Engineer: The target is Protein L from Chimaeribacter, possibly a single domain of it: MALYKYENFLRQSRVAAFDVIYDPGAIAVYPGIYRCTSCGDEIAVGSGQRLPELNHRQHYGSVPVRWQLLVYPQLRS

The starting nanobody, numbered sequentially along its chain, is: QVKLQESGGGLVQPGGSLRLSCASSVPISRFNLMGWYRQAPGKQRELVAGILINGGTSYADSVKGRFTISRDDAKNTVFLQMNSLTTEDTAVYYCNAEDLTPYGADEYWGQGTQVTVSS

This is the structural model for those sequences.
Amino acid sequence: MALYKYENFLRQSRVAAFDVIYDPGAIAVYPGIYRCTSCGDEIAVGSGQRLPELNHRQHYGSVPVRWQLLVYPQLRS
Amino acid sequence: QVKLQESGGGLVQPGGSLRLSCASSVPISRFNLMGWYRQAPGKQRELVAGILINGGTSYADSVKGRFTISRDDAKNTVFLQMNSLTTEDTAVYYCNAEDLTPYGADEYWGQGTQVTVSS
């Protein structure tokens, strides 16, 4: 789980973008931090970058590598 | 103002098929993501299928291989083809569109369409 120090710098959101499960090799539409649904590893990717296709860590039981958006950065107004 | 209108729900026997439609009052190219959620009684709303602006799709494990999401930008419509339906697919299905940008997030929901799978 990602660490943070100041809770008030983060805002929970319920938008659908956080529900998408990306298959291996999918192109990230949203820039941000993604979480592997199998092992919980977290990576930072930019918009348009390819999410990892292969086991980025050894997984027990050869489970698929899939990704879910964890954190989406906001620009300041 | 964005309005989403679902159609195509109904009663169907197990093993049957339905096709849901979600018509948008604005061009669907405005949204990075459109999709279908469902909610069965006593359960949390879950994402069933999503389609991204780049054409990428995402499916819940329980429907992968049976359901297909697609979009027709000329008709401002997103579709969900549902095949090999089981009683576990019984739910209200909601169309969703979201506009998540670096400056904020808006999302829009349809009213929902009932899908009932029973013998």

Analyst: All structures and outcomes here are computed predictions, with no binding measurements behind them.

Engineer: The binder's Asn32, in CDR1, rests against the target's Val29 and Tyr30. Does N32P make the binder less sticky?

Analyst: No, it is predicted to be about as sticky, so the starting design remains the running best. Proline keeps the contact with Tyr30 and gives up Val29, which suggests that touching Val29 from this position matters little.

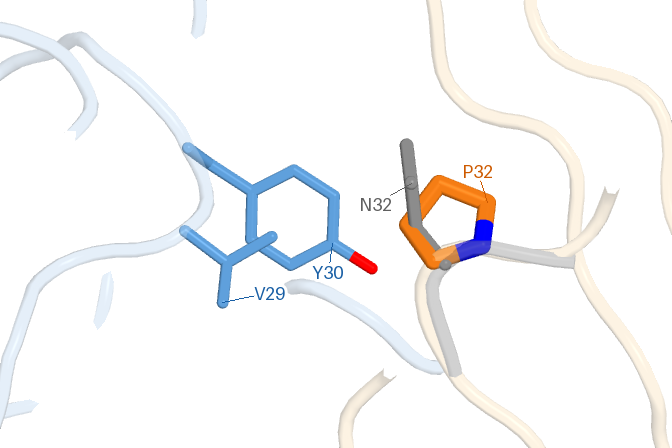
N32P beside the target's Val29 and Tyr30, with the old side chain gray, the new one orange and target residues blue. Only one of the repeated predictions is pictured each time, with dashes for its possible hydrogen bonds; the text follows the consensus of the predictions, so the two can differ.

Engineer: Next door, the binder's Leu33 touches the target's Ala16 and Val20. How does L33I rank against the running best?

Analyst: The running best is predicted to bind more strongly, and it stays. Isoleucine reaches the same residues, and the binder's Leu52 and Ser58 even gain contact with Val20, so the contacts don't explain the loss. Branching close to the backbone may fit poorly here.

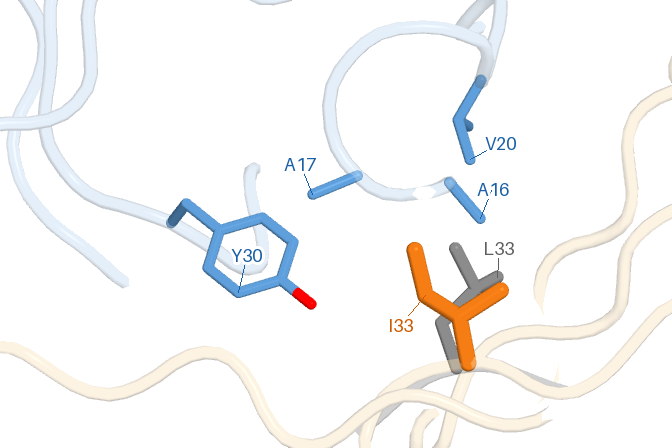
L33I with the target's Ala16, Ala17, Val20 and Tyr30.

Engineer: In CDR3, the binder's Thr101 hydrogen-bonds through its backbone to the target's Gln74. What is the expected effect of T101N?

Analyst: It is expected to enhance binding, and it becomes the running best. Asn101 keeps that bond, while the binder's Glu107 gains one to the backbone of the target's Ala16. The benefit may be indirect: asparagine tolerates backbone shapes that threonine disfavors, which could help the loop settle.

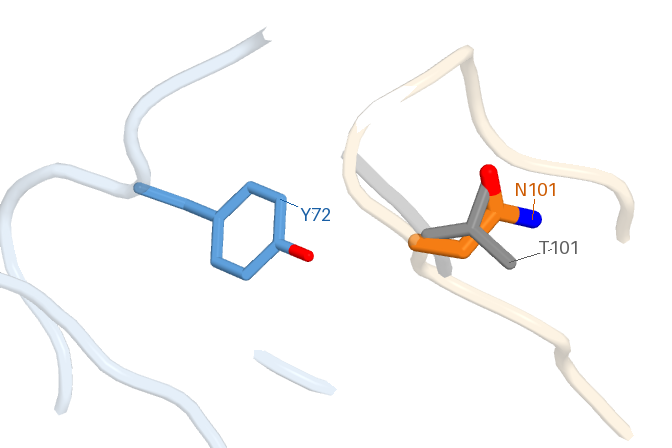
T101N with the target's Tyr72.

Engineer: The binder's Leu52, in CDR2, lies against the target's Tyr22 and Val29. Tell me what L52Y does to affinity.

Analyst: It lowers predicted affinity sharply and is dropped. The variant has no reliable placement on the target, so I can't describe new contacts. A long, rigid ring may not fit the space that leucine fills.

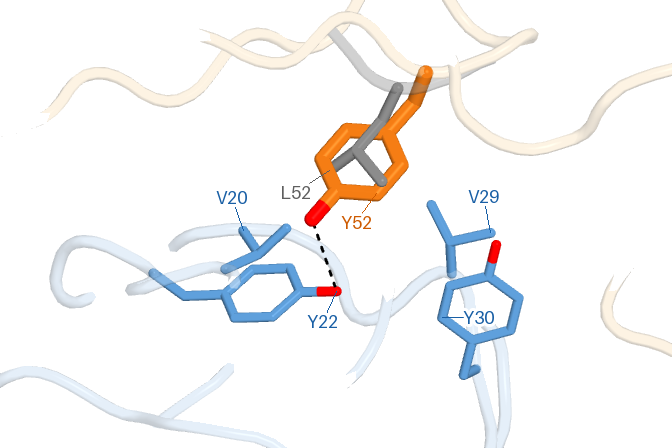
L52Y with the target's Val20, Tyr22, Val29 and Tyr30.

Engineer: Also in CDR2, the binder's Ser58 hydrogen-bonds to the backbone of the target's Ile21. Is S58R worth synthesizing for tighter binding?

Analyst: No, it is predicted to bind far worse, so Ser58 stays. How this variant would sit is uncertain. One possibility is that a long, positively charged side chain is hard to accommodate beside the target's nonpolar Val20 and Ile21.

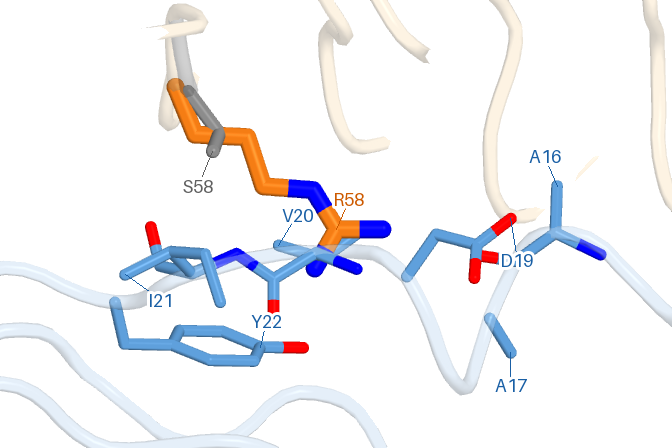
S58R laid onto the earlier design's pose, with the target's Asp19, Val20, Ile21 and Tyr22.

Engineer: Back to the binder's Leu52 and its contacts with the target's Tyr22 and Val29. Would L52S outcompete the running best?

Analyst: No, it is predicted to lose by a wide margin, and no dependable binding arrangement emerges. Serine probably leaves that hydrophobic patch uncovered. With both a larger and a smaller replacement faring badly, the site seems to need something close to leucine's size and nonpolar character, so leucine stays.

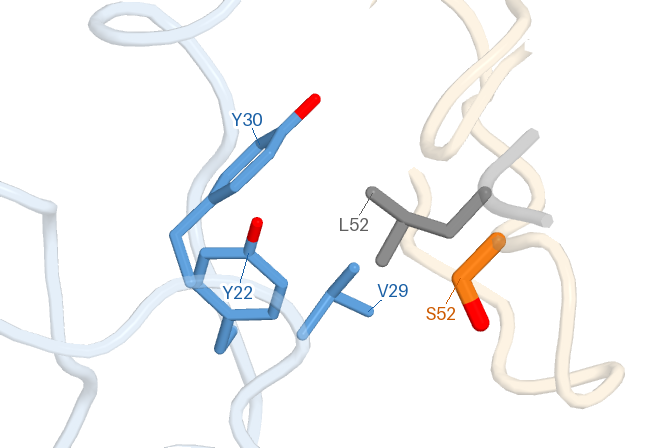
L52S with the target's Tyr22, Val29 and Tyr30.

Engineer: The binder's Leu100, in CDR3, currently touches the target's Val15, Ala17, Phe18, Tyr30 and Tyr72. Does L100I make it less sticky?

Analyst: Yes, less sticky in the prediction, so it is set aside. Isoleucine retains only Tyr30 and Tyr72, and the binder's Asn101 loses its backbone bond to the target's Gln74. The two side chains are equally large and similarly greasy, so shape is the likely cause, with the earlier branch perhaps disturbing the loop.

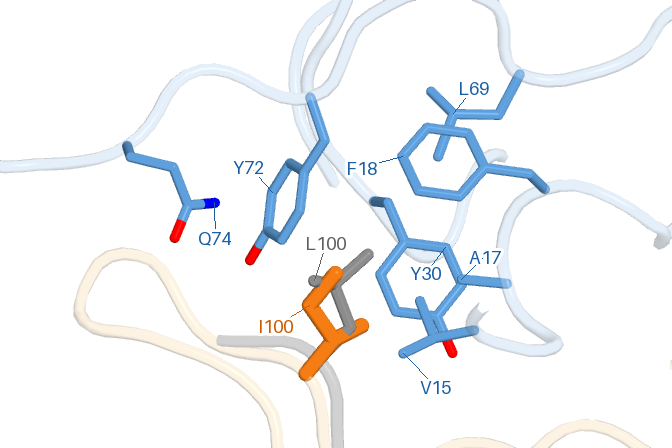
L100I with the target's Val15, Ala17, Phe18, Tyr30 and Tyr72.

Engineer: Further along CDR3, the binder's Gly104 makes a backbone hydrogen bond to the target's Gln74. Which binds more strongly, G104L or the running best?

Analyst: The running best, by prediction, so glycine stays. Leu104 only grazes Gln74, and the backbone bonds to it from the binder's positions 101 and 104 both disappear. The binder's Leu100 also loses the target's Ala17 and Phe18, although its Glu98 gains packing against the target's Tyr30. Glycine probably permits a loop shape that leucine resists.

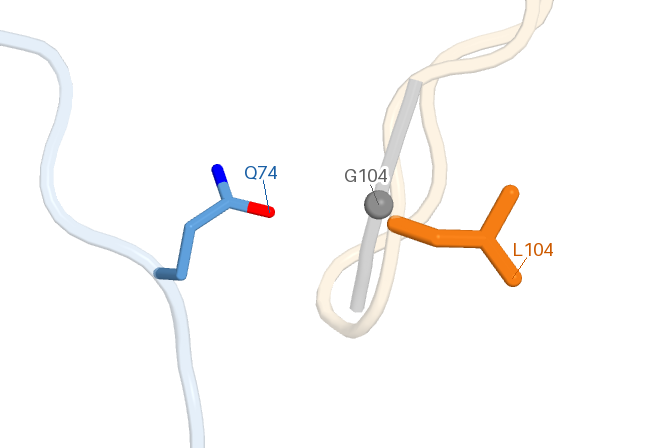
G104L with the target's Gln74.

Engineer: The binder's Asn32 still sits against the target's Val29 and Tyr30. What should I expect from N32T?

Analyst: Enhanced binding is expected, and it joins T101N in the running best. Thr32 both touches Tyr30 and hydrogen-bonds to it, while the binder's Glu98 loses its own bond to that residue. The binder's Leu52, Asn54 and Ser58 gain contact with the target's Tyr30, Val29 and Val20, respectively, though its Leu100 lets go of Val15 and Ala17. A compact side chain with a hydroxyl may let CDR1 and CDR2 sit closer.

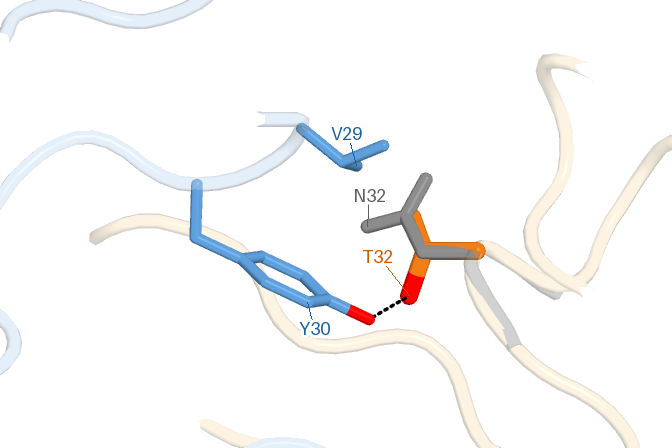
N32T with the target's Val29 and Tyr30.

Engineer: The binder's Glu98, in CDR3, now touches the target's Val15 and Ala16 and hydrogen-bonds to the backbone of Ala16 and Ala17. What does E98L do to affinity?

Analyst: It raises predicted affinity and is carried forward with N32T/T101N. Leu98 nestles against Val15, Ala16 and Ala17. The binder's Glu107 bonds to the Ala16 backbone and its framework Leu47 reaches the target's Val20, while its Ser58 loses Val20 and its Gly104 loses the bond to Gln74. Burying a carboxylate among nonpolar side chains probably costs more than glutamate's hydrogen bonds repay.

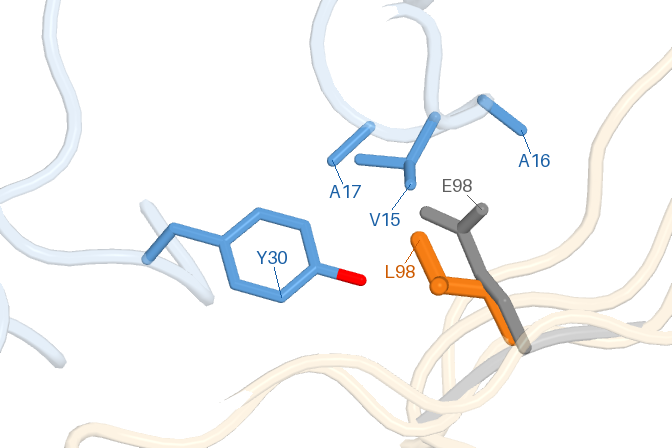
E98L with the target's Val15, Ala16, Ala17 and Tyr30.

Engineer: The binder's Leu33 still contacts the target's Ala16 and Val20. Is L33F worth making if I want tighter binding?

Analyst: Probably not; predicted binding is about unchanged, and Leu33 stays. Phenylalanine touches the same residues, and the binder's Leu52 replaces its Leu47 against Val20. There seems to be room for a ring, which supports the idea that isoleucine's problem is its branching.

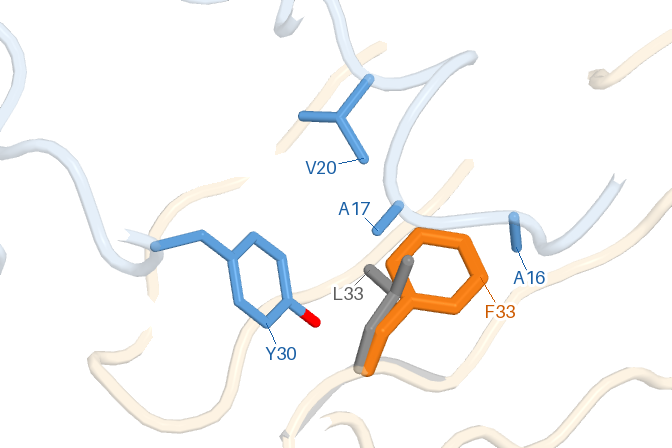
L33F with the target's Ala16, Ala17, Val20 and Tyr30.

Engineer: The binder's Ser58 still bonds to the backbone of the target's Ile21. Would S58Y outcompete the running best?

Analyst: Plausibly not; they are evenly matched in the prediction, so serine is retained. Tyrosine trades the hydrogen bond for packing against the target's Val20 and Ile21. That bond therefore looks replaceable and some bulk acceptable, pointing to charge or flexibility as arginine's likelier problem.

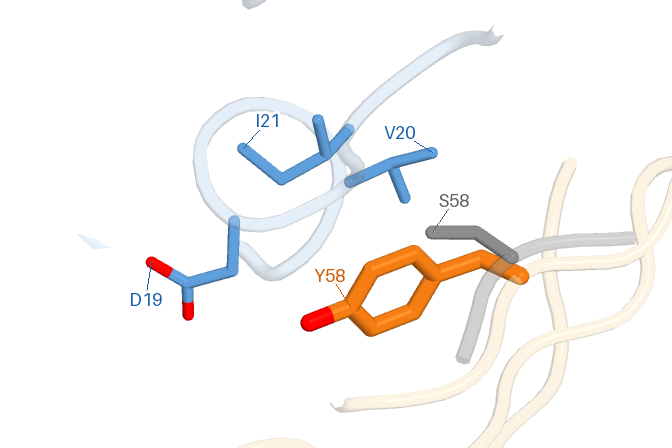
S58Y with the target's Asp19, Val20 and Ile21.

Engineer: In the running best, the binder's Leu100 touches just the target's Tyr30 and Tyr72. Is the L100Y variant less sticky?

Analyst: Yes, it is modelled as less sticky and isn't kept. Yet tyrosine keeps those contacts and adds the target's Val15, Ala17 and Phe18. Elsewhere, the binder's Asn54 loses the target's Val29, and contact with Val20 passes from the binder's Leu47 to its Leu52 and Ser58. The ring may nudge the whole binder out of position; touching more residues need not mean fitting better.

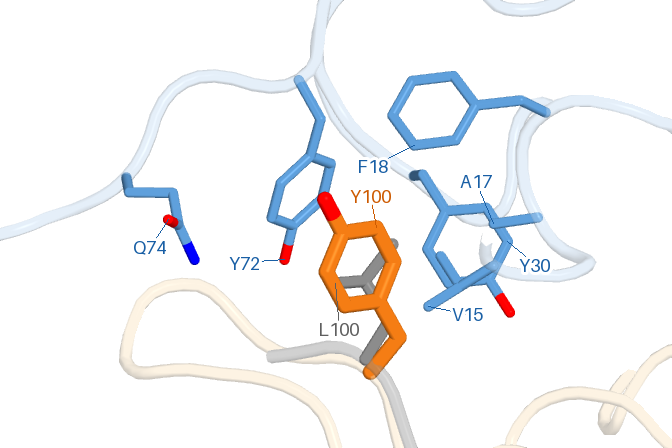
L100Y with the target's Val15, Ala17, Phe18, Tyr30, Tyr72 and Gln74.

Engineer: Take the same Leu100, against the target's Tyr30 and Tyr72. Where does L100N rank relative to the running best?

Analyst: The running best is predicted to bind far more strongly, and it stands. Asn100 makes no lasting contact with the target. The binder's Asn101 loses the backbone bond it now makes to Tyr72, its Leu98 loses Ala16 and its Asn54 loses Val29. Asparagine is roughly leucine-shaped but polar, so this position probably serves as a hydrophobic anchor, where the isoleucine and tyrosine variants suggest that shape matters too.

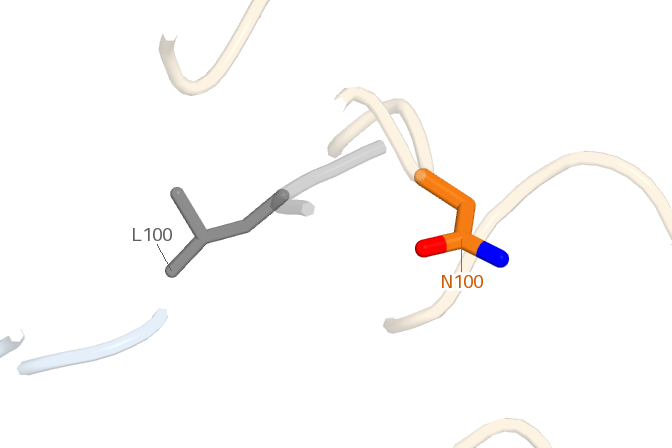
L100N with the old binder laid onto the new pose, and no target residue near enough to draw.

Engineer: The binder's Thr32 touches and hydrogen-bonds to the target's Tyr30. What effect is T32Y expected to have?

Analyst: It is expected to diminish binding, so threonine stays. Tyr32 contacts the target's Val29 and Tyr30 but lacks the hydrogen bond. The binder's Asn54 loses Val29, and its Leu47 loses the target's Val20. Tyrosine's hydroxyl probably sits too far out to stand in for threonine's, and the ring may crowd neighboring residues.

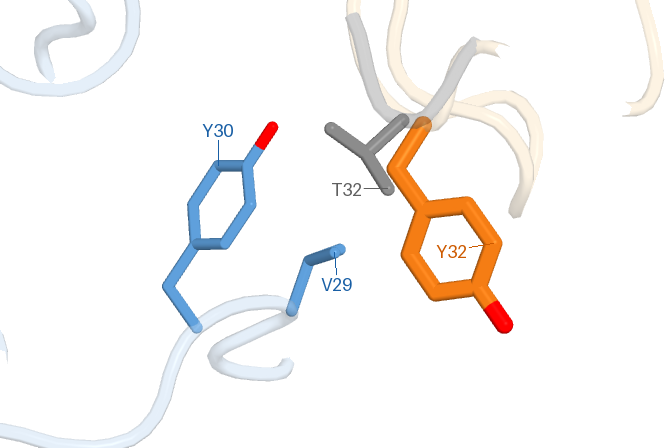
T32Y with the target's Val29 and Tyr30.

Engineer: The binder's Leu98 lies against the target's Val15, Ala16 and Ala17. Tell me what L98D does to affinity.

Analyst: It lowers predicted affinity, so leucine remains. Like glutamate, Asp98 touches Val15 and Ala16 and bonds to the backbone of Ala16 and Ala17. The binder's Leu33 and Leu100 gain some packing, but its Asn101 and Glu107 lose their bonds to the target's Tyr72 and Ala16, and its Tyr37 loses packing against Asp19. Both acids trail leucine, consistent with a penalty for burying charge here.

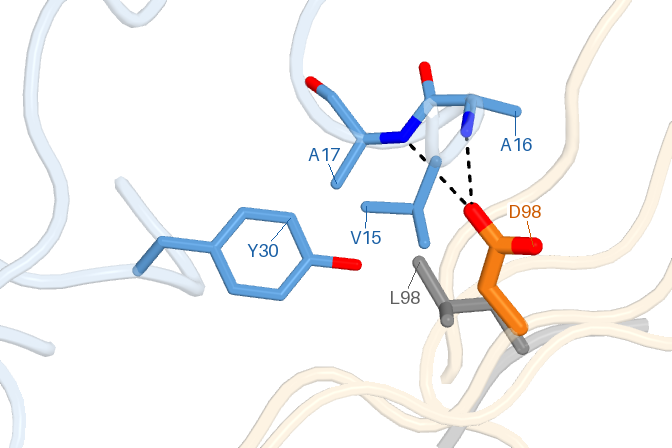
L98D with the target's Val15, Ala16, Ala17 and Tyr30.

Engineer: Which design comes out best overall?

Analyst: N32T/E98L/T101N, which is predicted to bind far better than the start, with a confidently modelled interface. Its sequence is: QVKLQESGGGLVQPGGSLRLSCASSVPISRFTLMGWYRQAPGKQRELVAGILINGGTSYADSVKGRFTISRDDAKNTVFLQMNSLTTEDTAVYYCNALDLNPYGADEYWGQGTQVTVSS

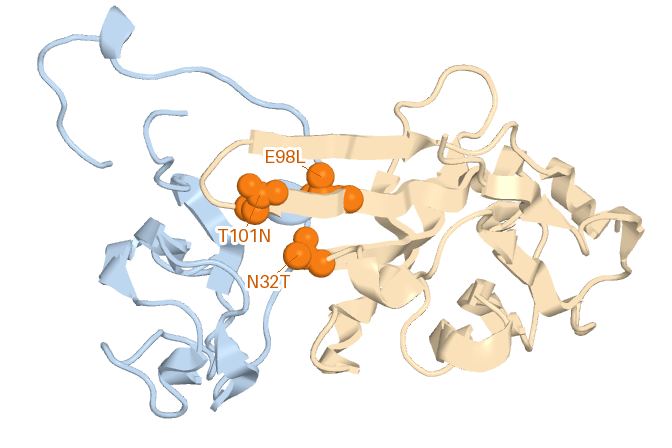
The whole final complex, with the target pale blue, the binder pale orange and the side chains that differ from the start as orange spheres.

Engineer: What does this target want from a binder?

Analyst: The predictions favor well-fitted nonpolar side chains: binder leucines at 52 against the target's Tyr22 and Val29, at 100 against Tyr30 and Tyr72, and at 98 against Val15, Ala16 and Ala17. Position 33 takes leucine or phenylalanine against Ala16 and Val20. Around that core, they favor threonine at 32 bonding to Tyr30, serine or tyrosine at 58, and asparagine at 101 and glycine at 104, probably for loop shape.

Other modelled contacts go untested by substitution: the binder's Tyr37 and Leu47 meet the target's Asp19, its Asp61 forms a salt bridge with Arg66, and its Pro102 and Tyr103 lie against Leu75.

The predictions argue against small polar residues or tyrosine at the binder's 52 and 100, isoleucine at 33 and 100, acids at 98, arginine at 58, tyrosine at 32 and leucine at 104.